# Reading the interface of a minibinder against an Enterococcus DUF465 protein

The target, a DUF465 domain-containing protein from Enterococcus: MNKEIEQRIAELREKYKELPPEKKAEWEHHIKKRNFLNYKKIELIKSELLRLEARRAQLELCDREKELGLIEKKITCKKEKLLRYLGKQLNQ

The starting design, a minibinder of 92 residues: SRSRSRRIARLASRAASLIRLLERVNRSSSSSSSSSVSPSEAEELEKAANEVSSELRSAISSVSSSEESRPLRRLVVLLHRAALRLEYDQII

The predicted pose of the binder on its target:
Amino acid sequence: MNKEIEQRIAELREKYKELPPEKKAEWEHHIKKRNFLNYKKIELIKSELLRLEARRAQLELCDREKELGLIEKKITCKKEKLLRYLGKQLNQ
Amino acid sequence: SRSRSRRIARLASRAASLIRLLERVNRSSSSSSSSSVSPSEAEELEKAANEVSSELRSAISSVSSSEESRPLRRLVVLLHRAALRLEYDQII
């Protein structure tokens, strides 16, 4: 599950990376305007993931295994949500 | 040992410098729609962050006290967060 989610995110990044530079700026502007509310939700999910991943690193380094399991579940849930919102943004 | 302490100090300095660089890059991306780094530059920075993080984690394992490892653990968390923000900015 978690590996599939990470692979899907990596695949999306690779497709975006292959766009010509001049087309990227135009594409980004179009994508943002097409569904701005959903775009803002994606930004919020990214921000939440950054906080959760930092917390996970702290727990790993301090050997807090019970708390680590809980945070990893939250991260997986948020990554699944990120994929759904990214799919909506890109397929509209 | 004196040799180990010198290696750890140099590693911490490299980590701090990389963190400052990533933070500059991330600030530029936030305040401007135009990317301050290319996709290949982002990959190189992320790879460098992963390599330094691996070295920091090894150094953390090599010291016996929480007091000695605490600054290294802080660097791991900061580096991870900065690198992950760069990664997420590569996804629309």

The site is helical. On the target, Leu49, Leu50, Ala54, Ala57 and Leu61 form a hydrophobic stripe bordered by Lys46, Glu53 and Glu60. Target Ile9 and Leu86 offer more nonpolar surface, while Arg13 and Lys17 offer positive charge. The starting binder lays its third helix along the stripe and makes salt bridges from its second.

All structures and binding changes here are computed predictions, with no measurement to confirm them. Every mutation is in the binder, and each trial is compared with the baseline, the best design up to that point.

## Trial 1

Q: True or false: Ser29→His with Tyr88→Leu outperforms the starting design.

A: True, predicted binding improves, and this variant becomes the baseline. Leu88, in the third helix, keeps tyrosine's packing against target Lys46, Leu49 and Leu50 but loses a backbone hydrogen bond to Lys46. Binder His80 gains a hydrogen bond to target Glu53, and binder Arg81 reaches target Leu50. A smaller side chain may let the helix settle better. Position 29, in the first helix, has no lasting contact either way, but neither mutation is tested alone.

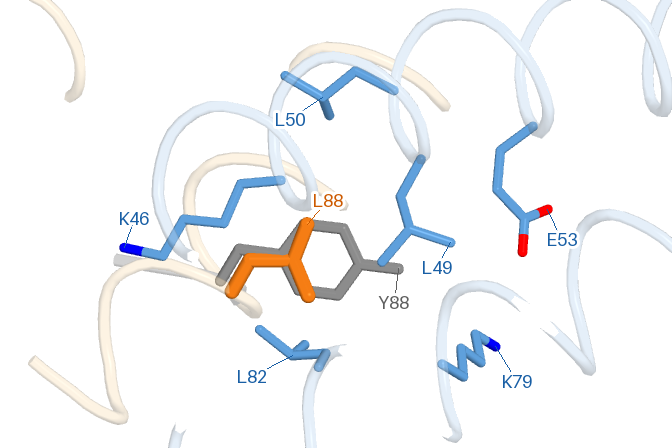
Tyr88→Leu, with the old side chain gray, the new one orange, and target residues including Lys46, Leu49 and Leu50 blue. Only one of the repeated predictions is pictured each time, with dashes for its possible hydrogen bonds; the discussion ignores those that don't recur across predictions.

## Trial 2

Q: Suppose we introduce Glu46→Gln and Arg73→Phe. What happens to binding?

A: It is predicted to fall sharply. In the baseline, binder Glu46 in the second helix forms a salt bridge with target Arg13, and binder Arg73 in the third rests on target Leu61. Glutamine removes the bridge's negative charge, while phenylalanine replaces a flexible chain with a rigid ring. The variant cannot be placed reliably, and either mutation could be responsible.

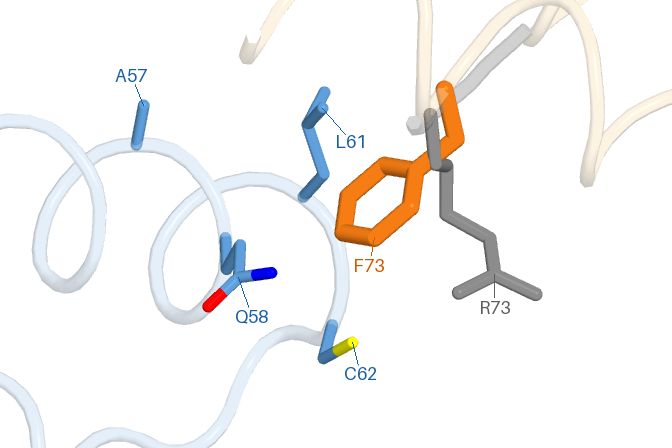
Arg73→Phe beside target Ala57, Gln58, Leu61 and Cys62.

## Trial 3

Q: Does Ser33→Arg with Arg85→Phe deserve priority among binders to make?

A: No, expected binding drops steeply. Binder Ser33, in a loop, makes a backbone hydrogen bond to target Lys32, and binder Arg85 lies against target Leu50. Arginine near that lysine might be repelled, or the ring might fit poorly, but the variant's placement is too uncertain to tell.

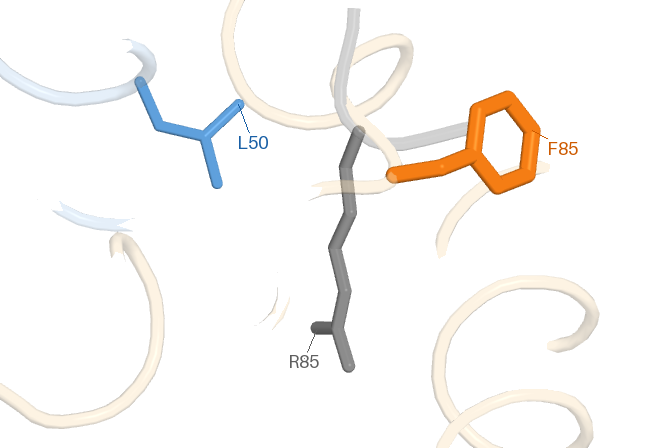
Arg85→Phe near target Leu50, with the variant laid onto the earlier design's pose.

## Trial 4

Q: How does binding shift, if at all, with Glu87→Arg and Asp89→Glu?

A: It shifts far downward in the prediction. Late in the third helix, Arg87 turns a like-charge encounter with target Glu6 into a salt bridge. However, the longer Glu89 loses aspartate's bridge to target Lys46 and sits near the negative target Glu43. The binder's bridge to target Lys17 also disappears. The new pairing apparently cannot repay these losses.

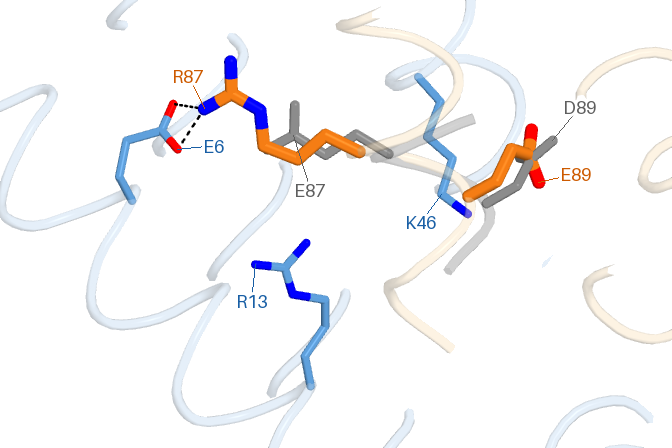
Glu87→Arg and Asp89→Glu with target Glu6, Arg13 and Lys46.

## Trial 5

Q: How does Ser35→Glu stack up against the baseline?

A: Roughly level in predicted binding, so it is not kept. Neither residue at this loop position holds on to the target, which may explain why the added charge matters little.

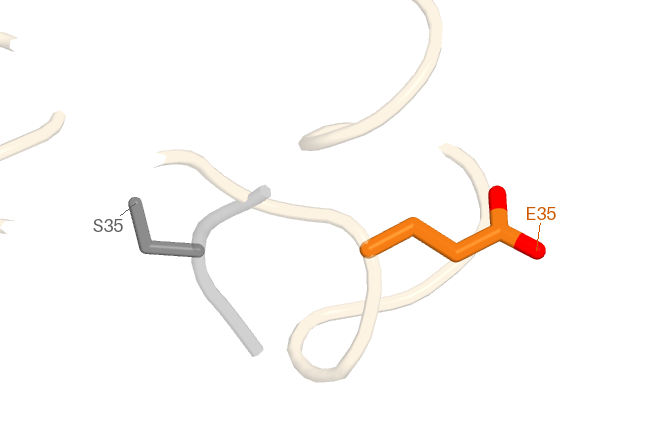
Ser35→Glu, with the old binder laid onto the new pose and no target residue close enough to draw.

## Trial 6

Q: True or false: Ile92→Met outperforms the baseline.

A: False, it is predicted to underperform badly. Ile92, the binder's last residue, touches target Ile31, Ile42 and Lys46. Methionine keeps target Ile42 but exchanges the others for Leu86 and Gln89, and binder Ser33 loses its hydrogen bond. A compact, branched side chain may anchor this end better than a flexible one.

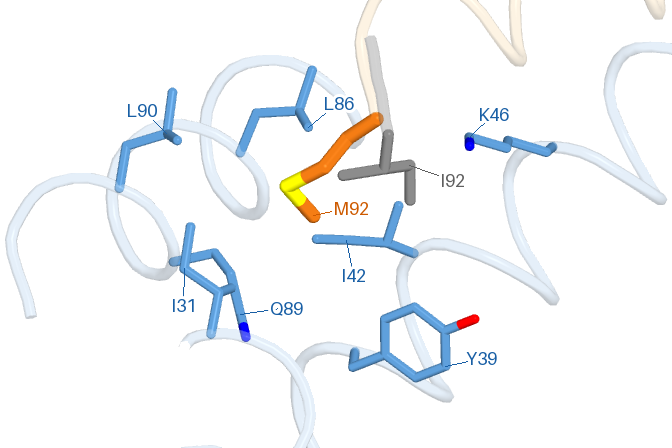
Ile92→Met among target residues including Ile31, Ile42, Lys46, Leu86 and Gln89.

## Trial 7

Q: What happens to binding if we combine Glu43→Leu with Ile92→Met?

A: Modelled binding decreases. Binder Glu43, in the second helix, bridges to target Lys17 but also lies near the negative target Glu14. Leucine gives up both relationships and leans on target Arg13, while Met92 again leaves target Ile31. The loss is milder than with Met92 alone, so leucine may compensate in part.

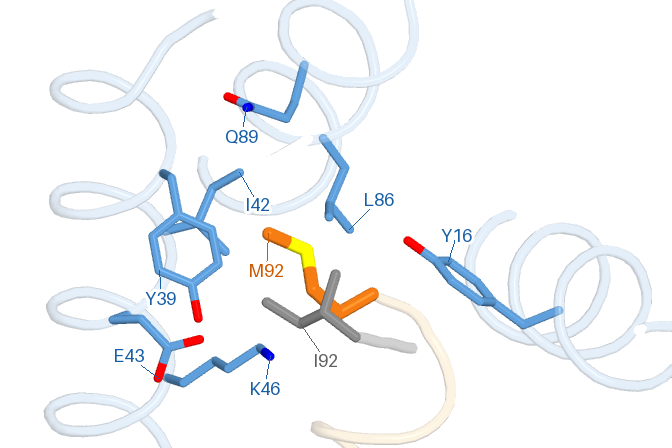
Ile92→Met with target residues including Tyr39, Ile42, Leu86 and Gln89.

## Trial 8

Q: Should we prioritize Arg73→Trp with Leu88→Tyr?

A: No, computed binding falls a long way, and the binder sits differently. Trp73 loses arginine's contact with target Leu61. Tyr88 only grazes target Tyr16, whereas leucine meets target Lys46, Leu49 and Leu50. Tyrosine fits that patch in the starting design, so the bulky tryptophan is the likelier cause of the move, though this pair cannot prove it.

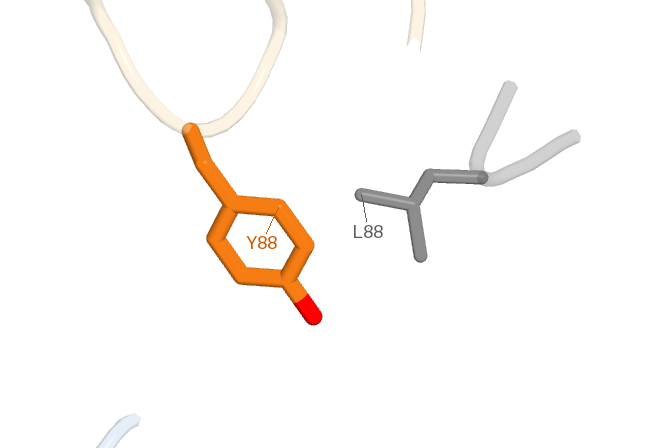
Leu88→Tyr, with the old binder laid onto the new pose and no target residue within drawing range.

## Trial 9

Q: Can you tell how binding shifts, if at all, with Val76→Ile and Gln90→Asp?

A: The predicted shift is strongly downward, with a changed binding arrangement. In the baseline these third-helix positions touch target Leu61 and Arg13, respectively. Afterward, Ile76 has no stable partner and Asp90 makes a backbone hydrogen bond to target Lys46. An acid near target Arg13 might seem attractive, yet no salt bridge forms. The effects of added bulk and added charge cannot be separated here.

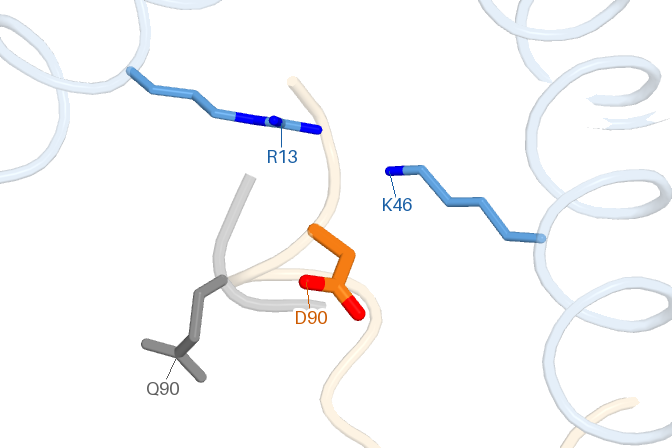
Gln90→Asp with target Arg13 and Lys46.

## Trial 10

Q: Where does Pro39→Asp stand against the baseline?

A: About level in computed binding, so proline stays. In the second helix, Asp39 preserves the contact with target Lys17 and adds a salt bridge to target Lys24. Meanwhile binder Ser33 loses its hydrogen bond and binder Asp89 nears the like-charged target Glu43, perhaps cancelling the gain.

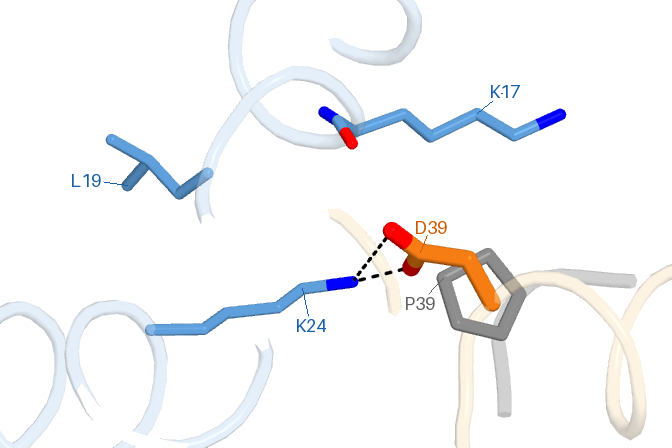
Pro39→Asp beside target Lys17, Leu19 and Lys24.

## Trial 11

Q: True or false: Ile91→Glu beats the baseline.

A: False, predicted binding is far weaker. At the end of the third helix, Ile91 nestles against target Leu86 and makes a backbone hydrogen bond to target Trp27. With glutamate, no dependable complex emerges. A likely reason is the cost of drawing a charge out of water into hydrophobic surroundings.

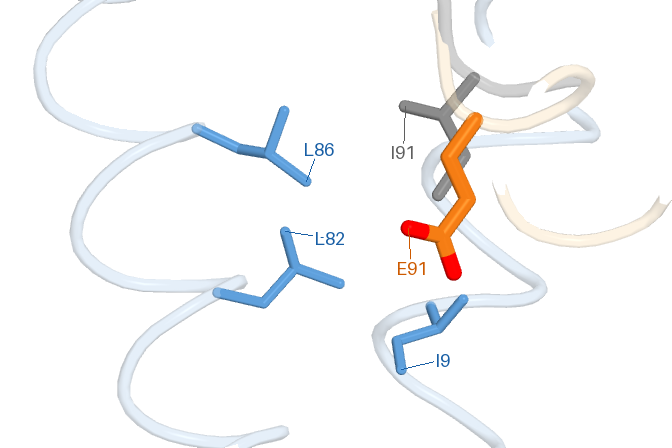
Ile91→Glu near target Ile9, Leu82 and Leu86, with the variant laid onto the earlier design's pose.

## Trial 12

Q: Suppose we introduce Leu84→Val. What happens to binding?

A: Predicted binding increases, and Val84 joins His29 and Leu88 in the new baseline. Valine keeps leucine's contacts with target Leu50 and Glu53, while binder His80, a helical turn away, gains packing against target Ala57. The shorter side chain plausibly lets the third helix lie closer to the stripe.

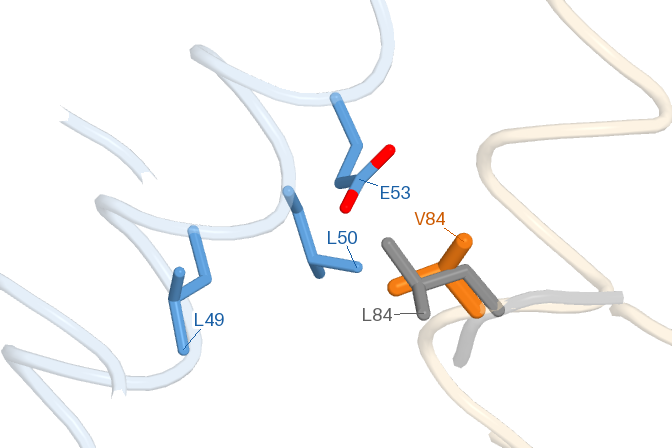
Leu84→Val against target Leu49, Leu50 and Glu53.

## Trial 13

Q: Is Arg85→Tyr with Ile91→Val one to prioritize?

A: No, binding is expected to fall. Tyr85 touches target Leu50, as arginine does. The smaller Val91 keeps target Leu86 and gains a backbone hydrogen bond to target Lys46, but loses target Arg13. Binder Asp89 also loses its salt bridge to that lysine. These losses may explain the decline, though neither mutation is isolated.

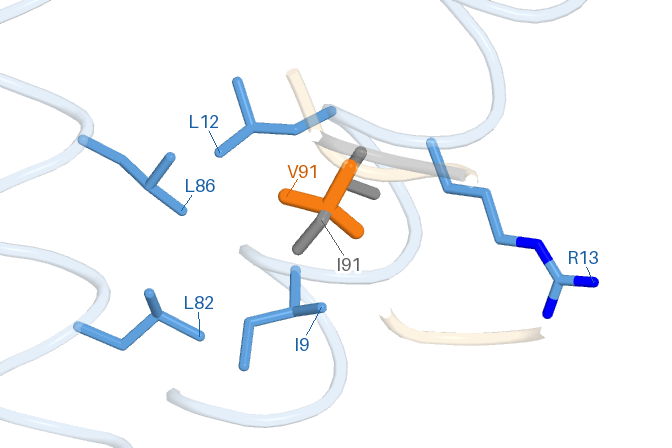
Ile91→Val among target Ile9, Leu12, Arg13, Leu82 and Leu86.

## Trial 14

Q: Which way, if any, does binding move with Pro39→Asp and Ile91→Leu?

A: Steeply downward, according to the prediction. In the baseline, Pro39 rests on target Lys17, and Ile91 on target Arg13 and Leu86. The variant has no trustworthy placement, so contacts cannot say whether the new charge or the altered branching is at fault.

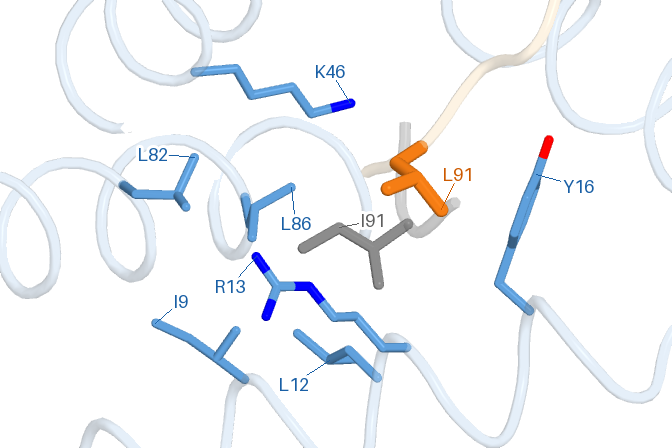
Ile91→Leu with target residues including Ile9, Arg13 and Leu86.

## Trial 15

Q: How does Pro39→Asp alone stack up against the present baseline?

A: Far behind it in predicted binding. The binder repositions, and Asp39 finds no lasting partner in place of proline's contact with target Lys17. The same mutation is neutral in trial 10, with leucine at binder position 84. Its effect appears to depend on the rest of the sequence, for reasons the contacts do not reveal.

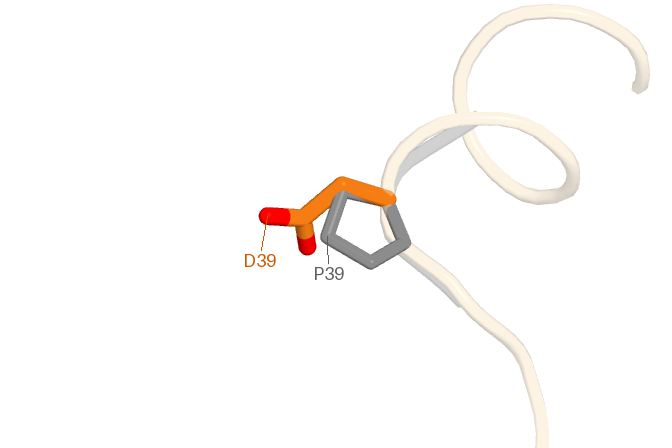
Pro39→Asp, with the old binder laid onto the new pose and no target residue near enough to show.

## Trial 16

Q: True or false: Ile91→Leu alone outperforms the baseline.

A: False, the two are predicted to tie, and isoleucine stays. Leucine retains target Arg13 and Leu86 and also reaches target Ile9. A hydrophobic side chain of equal size seems to serve here, which points toward Asp39 as the trouble in trial 14.

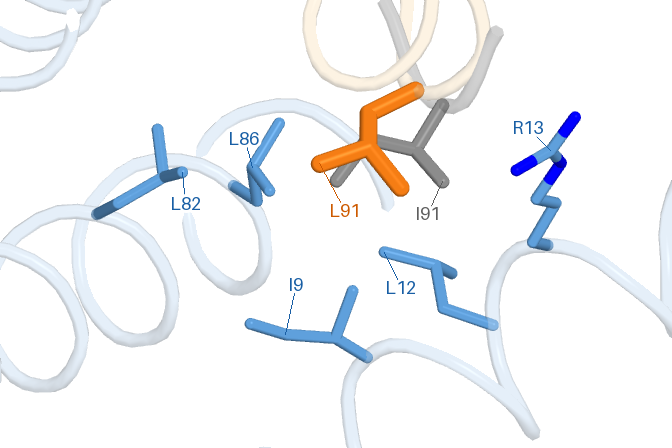
Ile91→Leu among target Ile9, Leu12, Arg13, Leu82 and Leu86.

## Trial 17

Q: What happens to binding if we introduce Arg73→Trp by itself?

A: Modelled binding decreases greatly. As in trial 8, the binder relocates and position 73 loses target Leu61, so tryptophan alone is enough to do this. Arginine can lay its slender chain on leucine while keeping its charge in water, an arrangement a broad ring probably cannot copy.

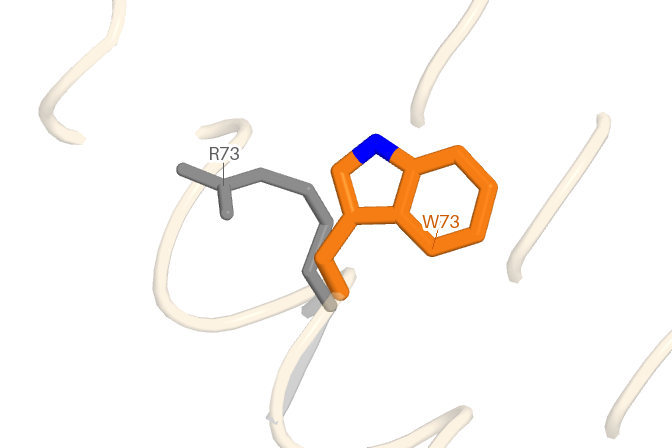
Arg73→Trp, with the old binder laid onto the new pose and no target residue close enough to appear.

## Trial 18

Q: Should Gln90→Met get priority?

A: There is no particular reason: predicted binding is essentially unchanged, and glutamine stays. Gln90 lies against target Arg13, whereas methionine merely brushes target Arg13 and Tyr16, and binder Ile91 loses target Leu86. The nonpolar replacement seems to find little surface to cover.

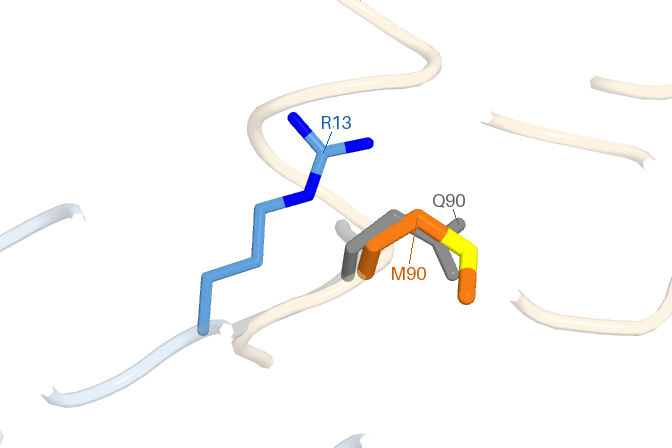
Gln90→Met beside target Arg13.

## What this target wants

The best design comes from trial 12. It carries Ser29→His, Leu84→Val and Tyr88→Leu, and is predicted to bind far better than the start, with a confidently modelled interface.

Its sequence: SRSRSRRIARLASRAASLIRLLERVNRSHSSSSSSSVSPSEAEELEKAANEVSSELRSAISSVSSSEESRPLRRLVVLLHRAAVRLELDQII

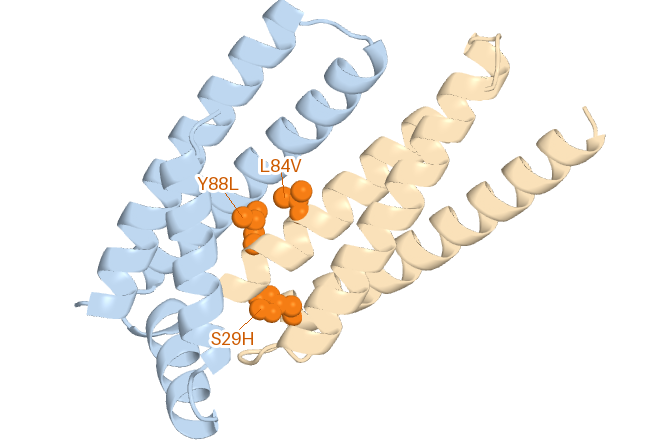
The whole final complex, with the target pale blue, the binder pale orange, and side chains that differ from the start as orange spheres.

The predictions favor a third helix with modest aliphatic side chains along the target's stripe. Binder Val84, against target Leu50 and Glu53, has the clearest support, while binder Leu88, against target Lys46 and Leu49, shows its benefit only in a pair with His29. Binder Val76, Val77 and His80 continue the interface toward target Leu61. At the binder's tip, the predictions favor isoleucine or leucine at 91 and isoleucine over methionine at 92.

Around this core, the favored design pairs binder Glu43, Glu46, Arg57 and Asp89 with target Lys17, Arg13, Glu60 and Lys46, respectively, although no trial isolates the worth of one of these bridges. Binder positions 35 and 90 tolerate the substitutions tried.

The predictions argue against aromatic bulk in place of binder Arg73, a negative charge at 91, and aspartate in place of binder Pro39 once Val84 is present. Variants that add a salt bridge bring no predicted gain here, so the favored course is to preserve the existing pairs and refine the fit of the helix.